# Nanobody mutations against a Reichenbachiella T9SS sorting domain protein

The target is the T9SS type A sorting domain-containing protein from Reichenbachiella sp., possibly just one domain of it.

Target sequence: VNNQDLDRAQLYPNPVEQTLHLKPEASMMGAIQVYIFKESGKIVETTALHKTYLTQVFEIDVQNLNRGLYFVKMINDNTTATFKMSKE

Starting nanobody, numbered sequentially like the target: QVQLVESVGGLVQPGDSLRLSCAASGPTSSILSTAWFRQVPGKEREFVSHIGDRDFAIYADSVEGRFTISRDSAKRTVYLQMNTLAPEDTAAYYCAARLRGKSGYSIDDGGYSWGQGTLVTVSS

Structure prediction before any mutation:
């Protein structure tokens, strides 16, 4: 499958200071659970998105997270995607 | 409370440029991002541009290449530079802020605090 068949999920800015922007992949629709966790696996934030169109971008408030490396996982019924996030 | 005040808009000719500003007051440290929307009477409010963390900017397709959003954090002000204006750009322009506690919202809808709006008219 060519990359042009699917719009790839994106996370920015990276590094992030206070507000993370998430663009879930095009096929990930409807209710999406987002987990932010440390390398240890400890979950530090959770939030829910409701995606209604293919190119939608969401904002996540990460002001309260300490500086460091995190992972961001997006899950709906059928798909999951995980990204690294550097918090400054 | 955070308050947003747009600059006075105006009446301009096609091809002209105009710069709008959005000055924020109150607890501005609670602002996560700022956006511009516009509305033609009788139509739904339309996303124009968004500036977020590290000044990352996003534009609606209809204005990309012509409009530029920017921020001066020291002045607590966000700007919209509108170049090559055309009659279809005529609208009330609104500044909007995403505040702390409004996590999980789309950049083009929901959960914003709004300014009062300013009218921009591009004559035909």
């Amino acid at each position: 499958v060519n990359n042009q068949d699917l719009d790839r999920a994106q996370l920015y800015p990276n590094p992030v200071e206070q507000t993370l922007h998430l663009k879930p992949e095009a096929s990930m629709m409807g209710a999406i659970q987002v987990y932010i966790f440390k390398e240890s696996g400890k979950i530090v934030e959770t939030t829910a998105l409701h995606k209604t169109y293919l190119t939608q971008v969401f904002e996540i408030d990460v002001q309260n997270l300490n500086r460091g490396l995190y992972f961001v996982k997006m899950i709906n019924d059928n798909t999951t995607a995980t990204f690294k996030m550097s918090k400054e | 409370q955070v308050q947003l005040v747009e600059s006075v808009g105006g009446l301009v000719q096609p091809g002209d440029s105009l710069r709008l500003s959005c000055a924020a007051s109150g607890p501005t440290s609670s602002i996560l991002s700022t956006a511009w929307f516009r509305q033609v009477p009788g139509k739904e409010r339309e996303f124009v541009s968004h500036i977020g963390d590290r000044d990352f900017a996003i534009y609606a397709d209809s204005v990309e290449g012509r409009f530029t959003i920017s921020r001066d954090s020291a002045k607590r002000t966000v700007y919209l530079q509108m170049n090559t204006l055309a009659p279809e750009d005529t609208a009330a322009y609104y500044c909007a802020a995403r505040l702390r506690g409004k996590s999980g919202y789309s950049i083009d809808d929901g959960g914003y605090s709004w300014g009062q709006g300013t009218l921009v008219t591009v004559s035909s």

All structures and outcomes here come from computed predictions, not from measurements of binding.

## G52A/S103G/G104A

Problem: In the starting nanobody, G52 grazes target H21, S103 hydrogen-bonds to the backbone of target D61, and G104 pairs backbones with target E59. What does moving these small side chains around do?

Solution: The mutant is predicted to bind more tightly and becomes the parent, the design that mutants are built on and compared with until one ranks higher. A52 rests on target T19, and G103 makes only glancing contacts. A104 packs against target I60 while its backbone bonds to target T47. The added methyl groups may fill small gaps, though no mutation can be credited alone.

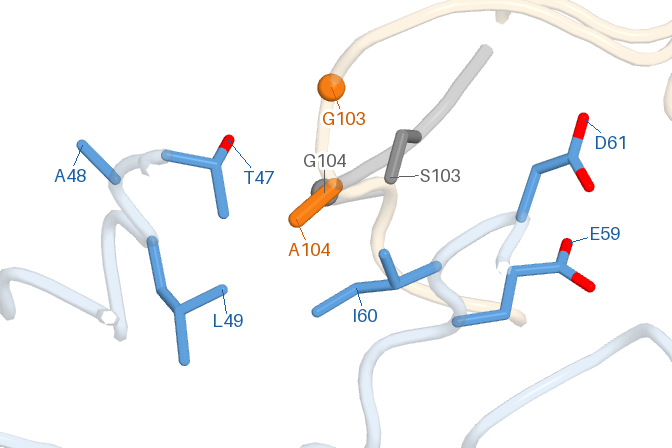
G104A and S103G near target T47, E59, I60 and D61, with old side chains gray, new ones orange and target residues blue. In every panel, a dashed line is a polar contact in that particular model; the text goes by what most predictions agree on, which may be fewer bonds.

## R54I/R98N/R100H

Problem: The parent's R54 forms salt bridges with target E17 and E88, R98 with target E59, and R100 with target D61. Can largely neutral residues stand in?

Solution: Predicted binding is far weaker, and no reliable pose emerges. Removing three positive charges that face an acidic surface is the likely cause.

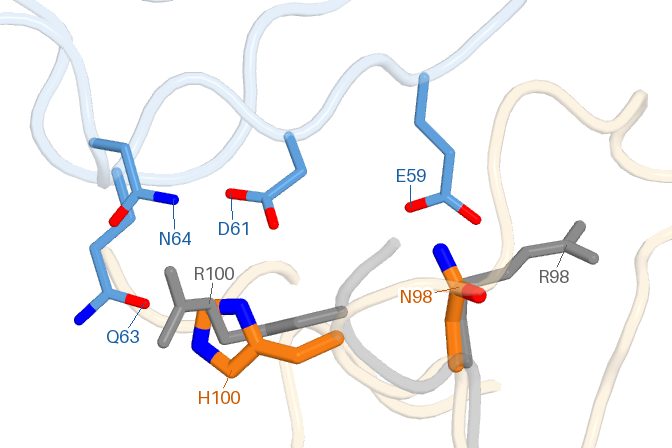
R100H and R98N overlaid on the parent's pose, near target E59, D61, Q63 and N64.

## L32I/D53G/R98S

Problem: Binder L32 lies against target T19, E59 and D61, D53 hydrogen-bonds to the target backbone from E17 to T19, and R98 pairs with target E59. How do these replacements fare?

Solution: The mutant ranks much lower and cannot be placed with confidence. Glycine relieves D53's like-charge approach to target E17, but losing its hydrogen bonds and the R98 salt bridge probably costs more.

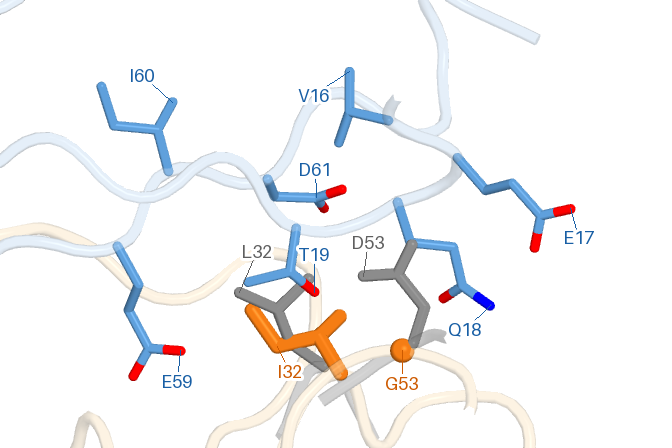
L32I and D53G overlaid on the parent's pose, near target E17, Q18, T19 and E59.

## L32H/R98M/R100K

Problem: Binder L32 covers target T19, while R98 and R100 pair with target E59 and D61. What happens with histidine, methionine and lysine in their places?

Solution: The combination is computed to be highly unfavorable, leaving the pose uncertain. Methionine is long but uncharged, and lysine keeps the charge with less capacity for hydrogen bonding. Either may matter, as may the ring at 32.

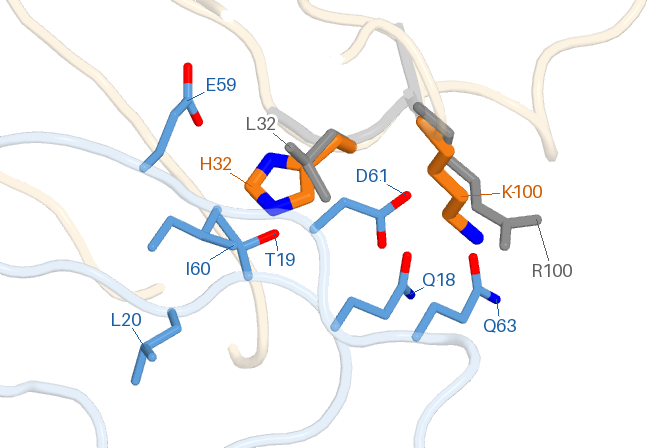
L32H and R100K overlaid on the parent's pose, near target T19, E59, D61 and Q63.

## L32M/I58L/G101T

Problem: Binder L32 both packs and backbone-bonds to target T19. I58 brushes target Y12, H21 and V57, and the G101 backbone bonds to target D61. Do these swaps matter?

Solution: Predicted binding is about unchanged, so the parent stays. M32 keeps the backbone bond and lies against target E59, I60 and D61. L58 settles on target Y12 and V57, while T101 only skims D61. Binder R100 trades target Q63 and N64 for Q18. Gains and losses seem to cancel.

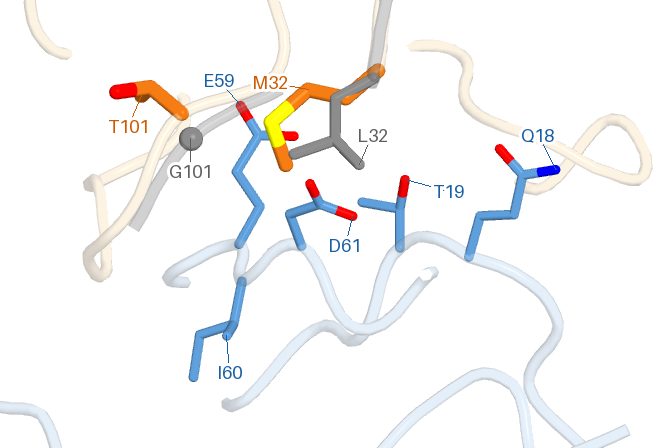
L32M and G101T near target Q18, T19, E59, I60 and D61.

## I31S/L32D/G101N

Problem: Binder I31 just reaches target Q18, L32 sits against target T19, E59 and D61, and G101 offers D61 a backbone bond. What do three polar side chains do here?

Solution: This mutant is predicted to bind much more weakly, with no dependable pose. D32 is a plausible culprit, since it would put a negative charge beside two target carboxylates.

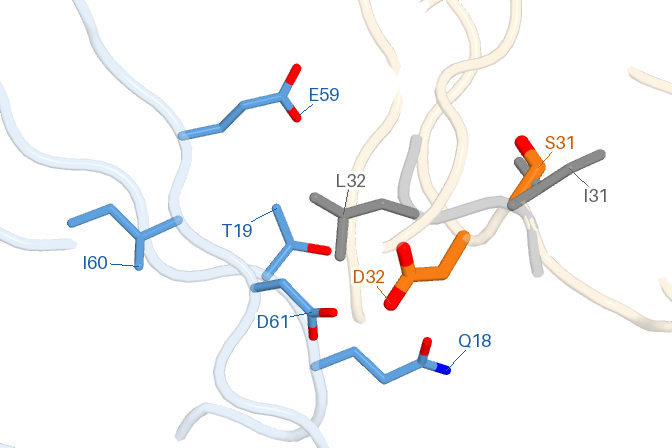
L32D and I31S overlaid on the parent's pose, near target Q18, T19, E59 and D61.

## T34M/A52V/A104G

Problem: Binder T34 has no lasting target contact, A52 touches target T19, and A104 meets target T47 and I60. What follows from enlarging the first two and shrinking the third?

Solution: The ranking falls sharply, and the model settles on no clear pose. Valine may crowd target T19, and glycine gives up the methyl against I60. An indirect effect of M34 is also possible.

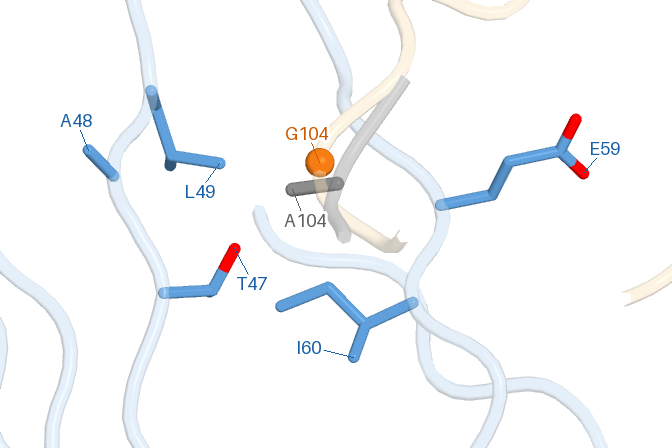
A104G near target T47, L49, E59 and I60.

## F56H/I107T/D108E

Problem: Binder F56 leans on target Y12 and H21. I107 pairs backbones with target V57 and packs on V57 and E59, and D108 hydrogen-bonds to target Y53. Are similar shapes interchangeable?

Solution: Predicted binding is much weaker. T107 and E108 keep their predecessors' contacts, while H56 holds only target Y12. Binder H50 exchanges its bond to target H21 for one to E59, and D53 loses a bond to target T19. Reduced hydrophobic burial may contribute, but the contacts hardly explain so large a drop.

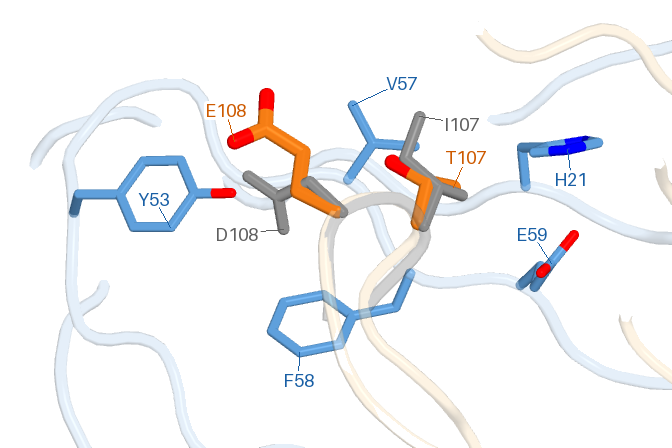
I107T and D108E near target Y53, V57, F58 and E59.

## F56Y/G103E/I107S

Problem: Binder F56 contacts target Y12 and H21, G103 passes near target E45, E59 and D61, and I107 lies on target V57. How does this more polar trio compare?

Solution: It ranks far lower, without a trustworthy pose. E103 would bring an acid among acids, and S107 removes most of a hydrophobic side chain, so both are suspects.

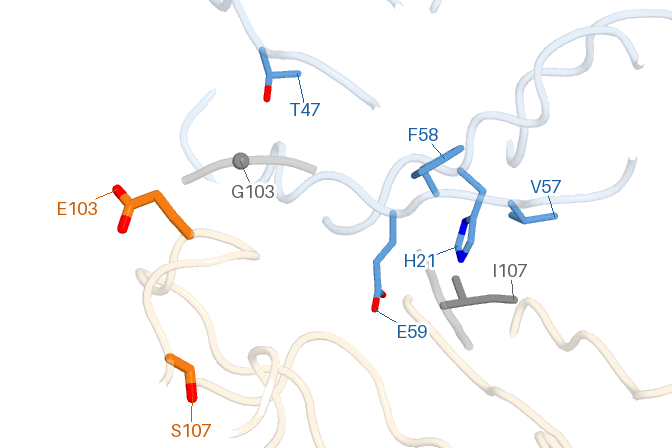
G103E and I107S overlaid on the parent's pose, near target T47, V57 and E59.

## S30R/G101S/D109G

Problem: Binder S30 and D109 make no steady contact with the target, and G101 bonds to target D61 through its backbone. Do such peripheral changes register?

Solution: Predicted binding is stronger, and this mutant becomes the parent. R30 and G109 still lack steady contacts, and S101 merely grazes target D61, so direct contacts do not explain the gain. The net charge rises by two, which may suit this acidic site.

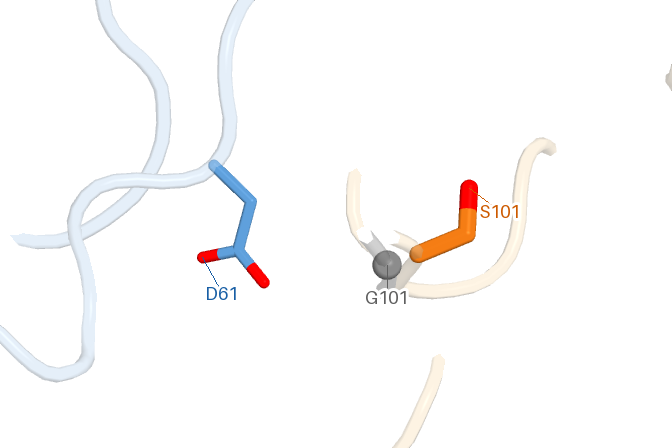
G101S beside target D61.

## R100H/G103A/D108E

Problem: Binder R100 salt-bridges target D61 and hydrogen-bonds to target Q63 and N64. G103 skims target T47, E59 and I60, and D108 bonds to and packs on target Y53. What do these substitutions bring?

Solution: The mutant is computed to be strongly unfavorable. H100 hydrogen-bonds to target Q18, D61 and Q63 but forms no salt bridge. A103 grazes target E59, E108 keeps only the bond to Y53, and binder A104 comes off target I60. The lost charge pair and packing probably outweigh the new bonds.

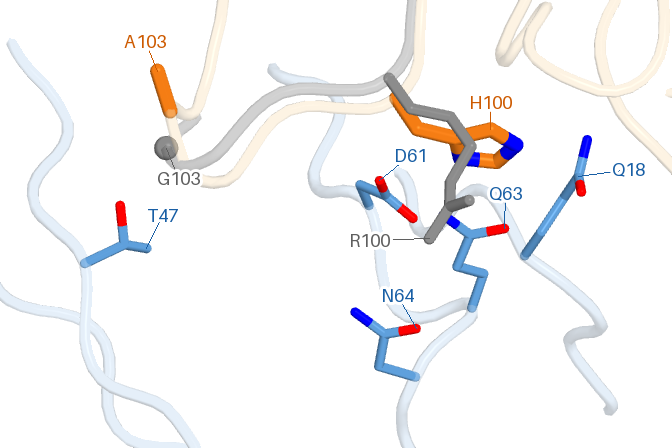
R100H and G103A near target Q18, T47, D61, Q63 and N64.

## F56P/Y105F/I107V

Problem: Binder F56 covers target Y12 and H21. Y105 and I107 pair backbones with target E59 and V57, and I107 also packs on both. Can these side chains be smaller?

Solution: Much weaker binding is predicted, and the pose is unresolved. Phenylalanine and valine can still pair backbones, so suspicion falls first on P56, which removes an aromatic ring and constrains CDR2.

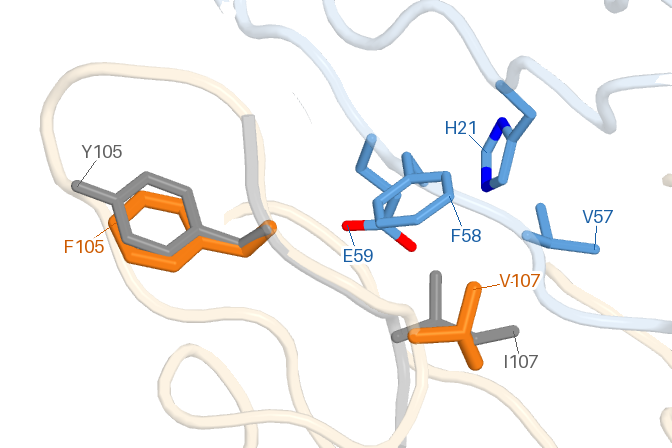
I107V and Y105F near target H21, V57, F58 and E59.

## R98M/R100D/S101V

Problem: Binder R98 and R100 pair with target E59 and D61, and S101 lightly touches D61. How does the site respond to this set?

Solution: The mutant ranks far below the parent and finds no convincing pose. Neither salt bridge can form, and D100 would likely repel target D61.

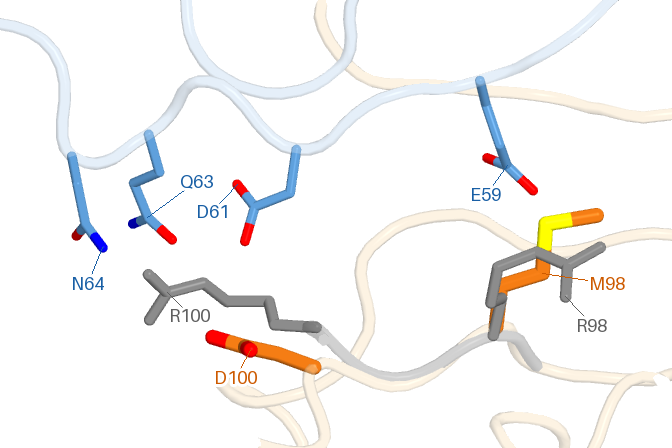
R98M and R100D overlaid on the parent's pose, near target E59, D61, Q63 and N64.

## S33A/D53S/D108S

Problem: Binder S33 hydrogen-bonds to target E59, D53 to target E17, Q18 and T19, and D108 to target Y53. What comes of trimming all three, two acids included?

Solution: Predicted binding weakens greatly, with no secure pose. A more positive net charge is evidently not enough, probably because these side chains make specific hydrogen bonds.

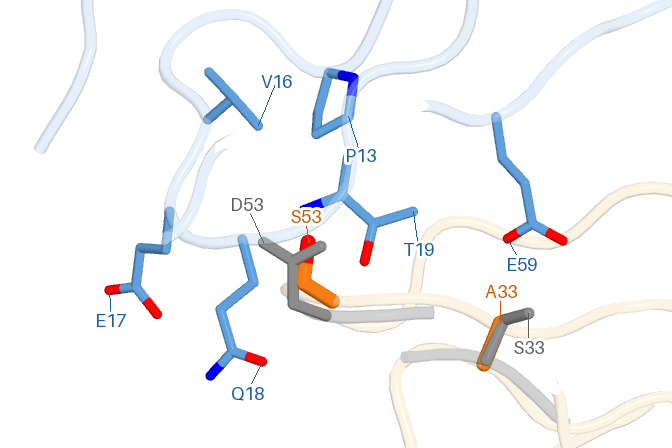
D53S and S33A overlaid on the parent's pose, near target E17, Q18, T19 and E59.

## A52M/R98E/R100V

Problem: Binder A52 rests on target T19, and R98 and R100 face target E59 and D61. What is the effect of two hydrophobic residues and an acid?

Solution: The change is computed to be very unfavorable, and the binder's position is uncertain. E98 would turn attraction to target E59 into repulsion, V100 cannot pair with D61, and M52 may be too bulky.

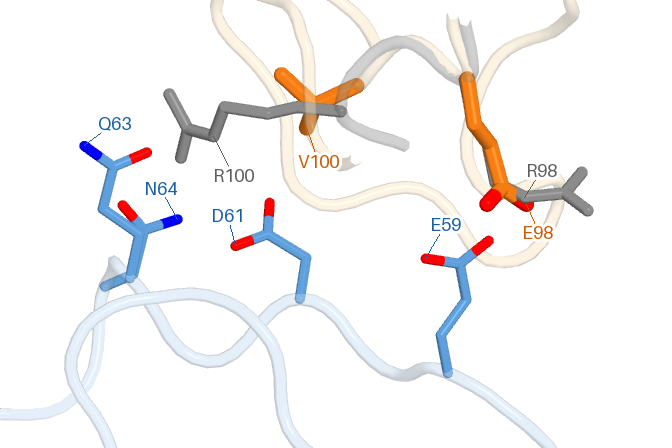
R100V and R98E overlaid on the parent's pose, near target E59, D61, Q63 and N64.

## L32N/R54P/A104V

Problem: Binder L32 packs on target T19 and D61, R54 salt-bridges target E17 and E88, and A104 touches target I60. How does this mutant rank?

Solution: It ranks much lower. N32 adds hydrogen bonds to target T19 and E59, and V104 reaches target T47, L49, F58 and I60. P54, however, only rests on E17, and binder D53 loses a bond to T19. The extra contacts apparently fail to repay the lost salt bridges, and V104 is not necessarily a benefit itself.

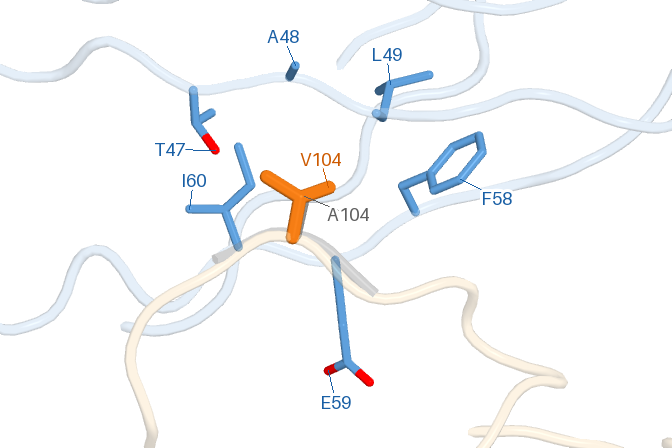
A104V near target T47, L49, F58 and I60.

## L32Y/R100Y/S106G

Problem: Binder L32 and R100 both touch target D61, while S106 hydrogen-bonds to target Q56 and packs on target F58. What do two tyrosines and a glycine do?

Solution: The mutant is predicted to bind far more weakly and has no well-defined pose. The rings may crowd each other near target D61, while the R100 salt bridge and the S106 hydroxyl are both gone.

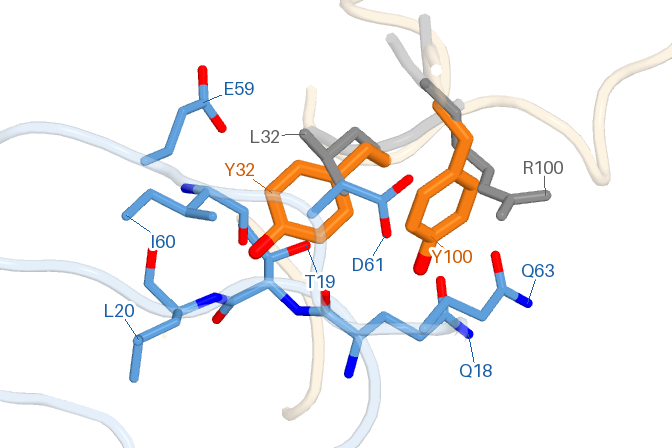
L32Y and R100Y overlaid on the parent's pose, near target T19, D61 and Q63.

## S101G/A104G/G109D

Problem: Binder S101 grazes target D61, A104 packs on target I60, and G109 has no steady partner. What happens when all three return to their starting residues?

Solution: Predicted binding is far weaker. G101 still grazes D61 and D109 remains without a partner. G104 bonds to target T47 through its backbone but leaves I60, and binder R100 loses its salt bridge to D61. Since G101 and D109 both served in the previous parent, the missing methyl at 104 is a reasonable suspect, alongside the added negative charge.

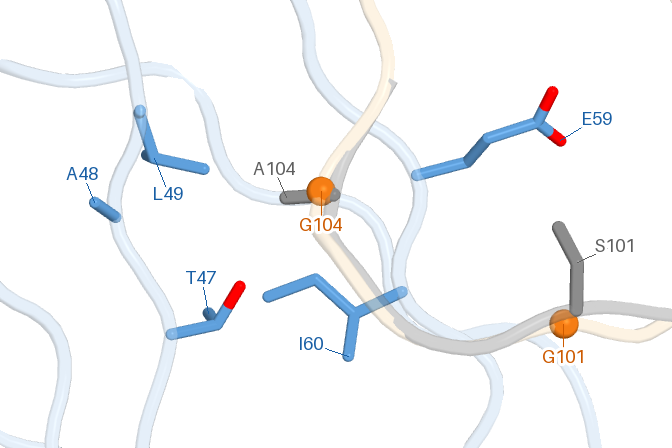
A104G and S101G near target T47, L49, E59 and I60.

## D53S/I58P/I107T

Problem: Binder D53 bonds to the target backbone from E17 to T19, I58 brushes target Y12, H21 and V57, and I107 lies along V57. How do these changes play out?

Solution: The mutant ranks far lower, and its pose cannot be trusted. Serine may not reproduce the bonds of D53, proline may distort the binder's strand, and threonine offers less hydrophobic surface.

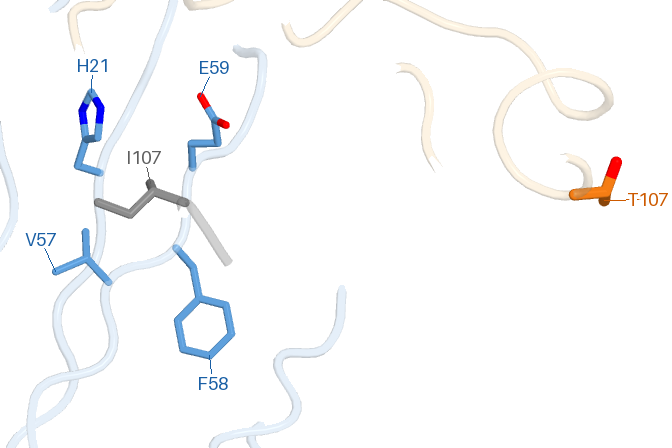
I107T overlaid on the parent's pose, near target H21, V57, F58 and E59.

## The resulting design

The highest-ranked design carries S30R/G52A/G101S/S103G/G104A/D109G. It is predicted to bind more tightly than the starting nanobody, with a confidently modelled interface.

Final sequence: QVQLVESVGGLVQPGDSLRLSCAASGPTSRILSTAWFRQVPGKEREFVSHIADRDFAIYADSVEGRFTISRDSAKRTVYLQMNTLAPEDTAAYYCAARLRSKGAYSIDGGGYSWGQGTLVTVSS

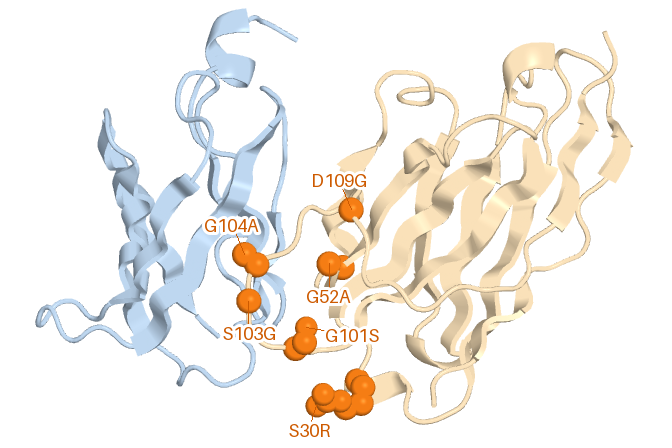
The final complex, with the target pale blue, the binder pale orange and side chains that differ from the start as orange spheres.

## What this target wants from a binder

The predictions favor positive charge placed against the target's acids: R54 at E17 and E88, R98 at E59, and R100 at D61. Every mutant replacing one of these arginines ranks much lower, although mutations always come in threes, so individual roles are inferred.

They also favor specific hydrogen bonds: binder D53 to the target backbone from E17 to T19, and S33, H50, S106 and D108 to target E59, H21, Q56 and Y53, respectively. In CDR3, Y105 and I107 pair backbones with the target strand at E59 and V57.

For packing, the favored choices are leucine or methionine at binder position 32, phenylalanine at 56 against target Y12 and H21, and isoleucine at 107 against target V57. Small residues seem to suit the rest, with alanine at 52 and 104 and glycine at 103.

The predictions argue against acids at binder positions 32, 98, 100 or 103, prolines in and beside CDR2, and polar replacements for I107. Extra positive charge away from the contacts may help, provided the hydrogen-bonding D53 and D108 stay in place.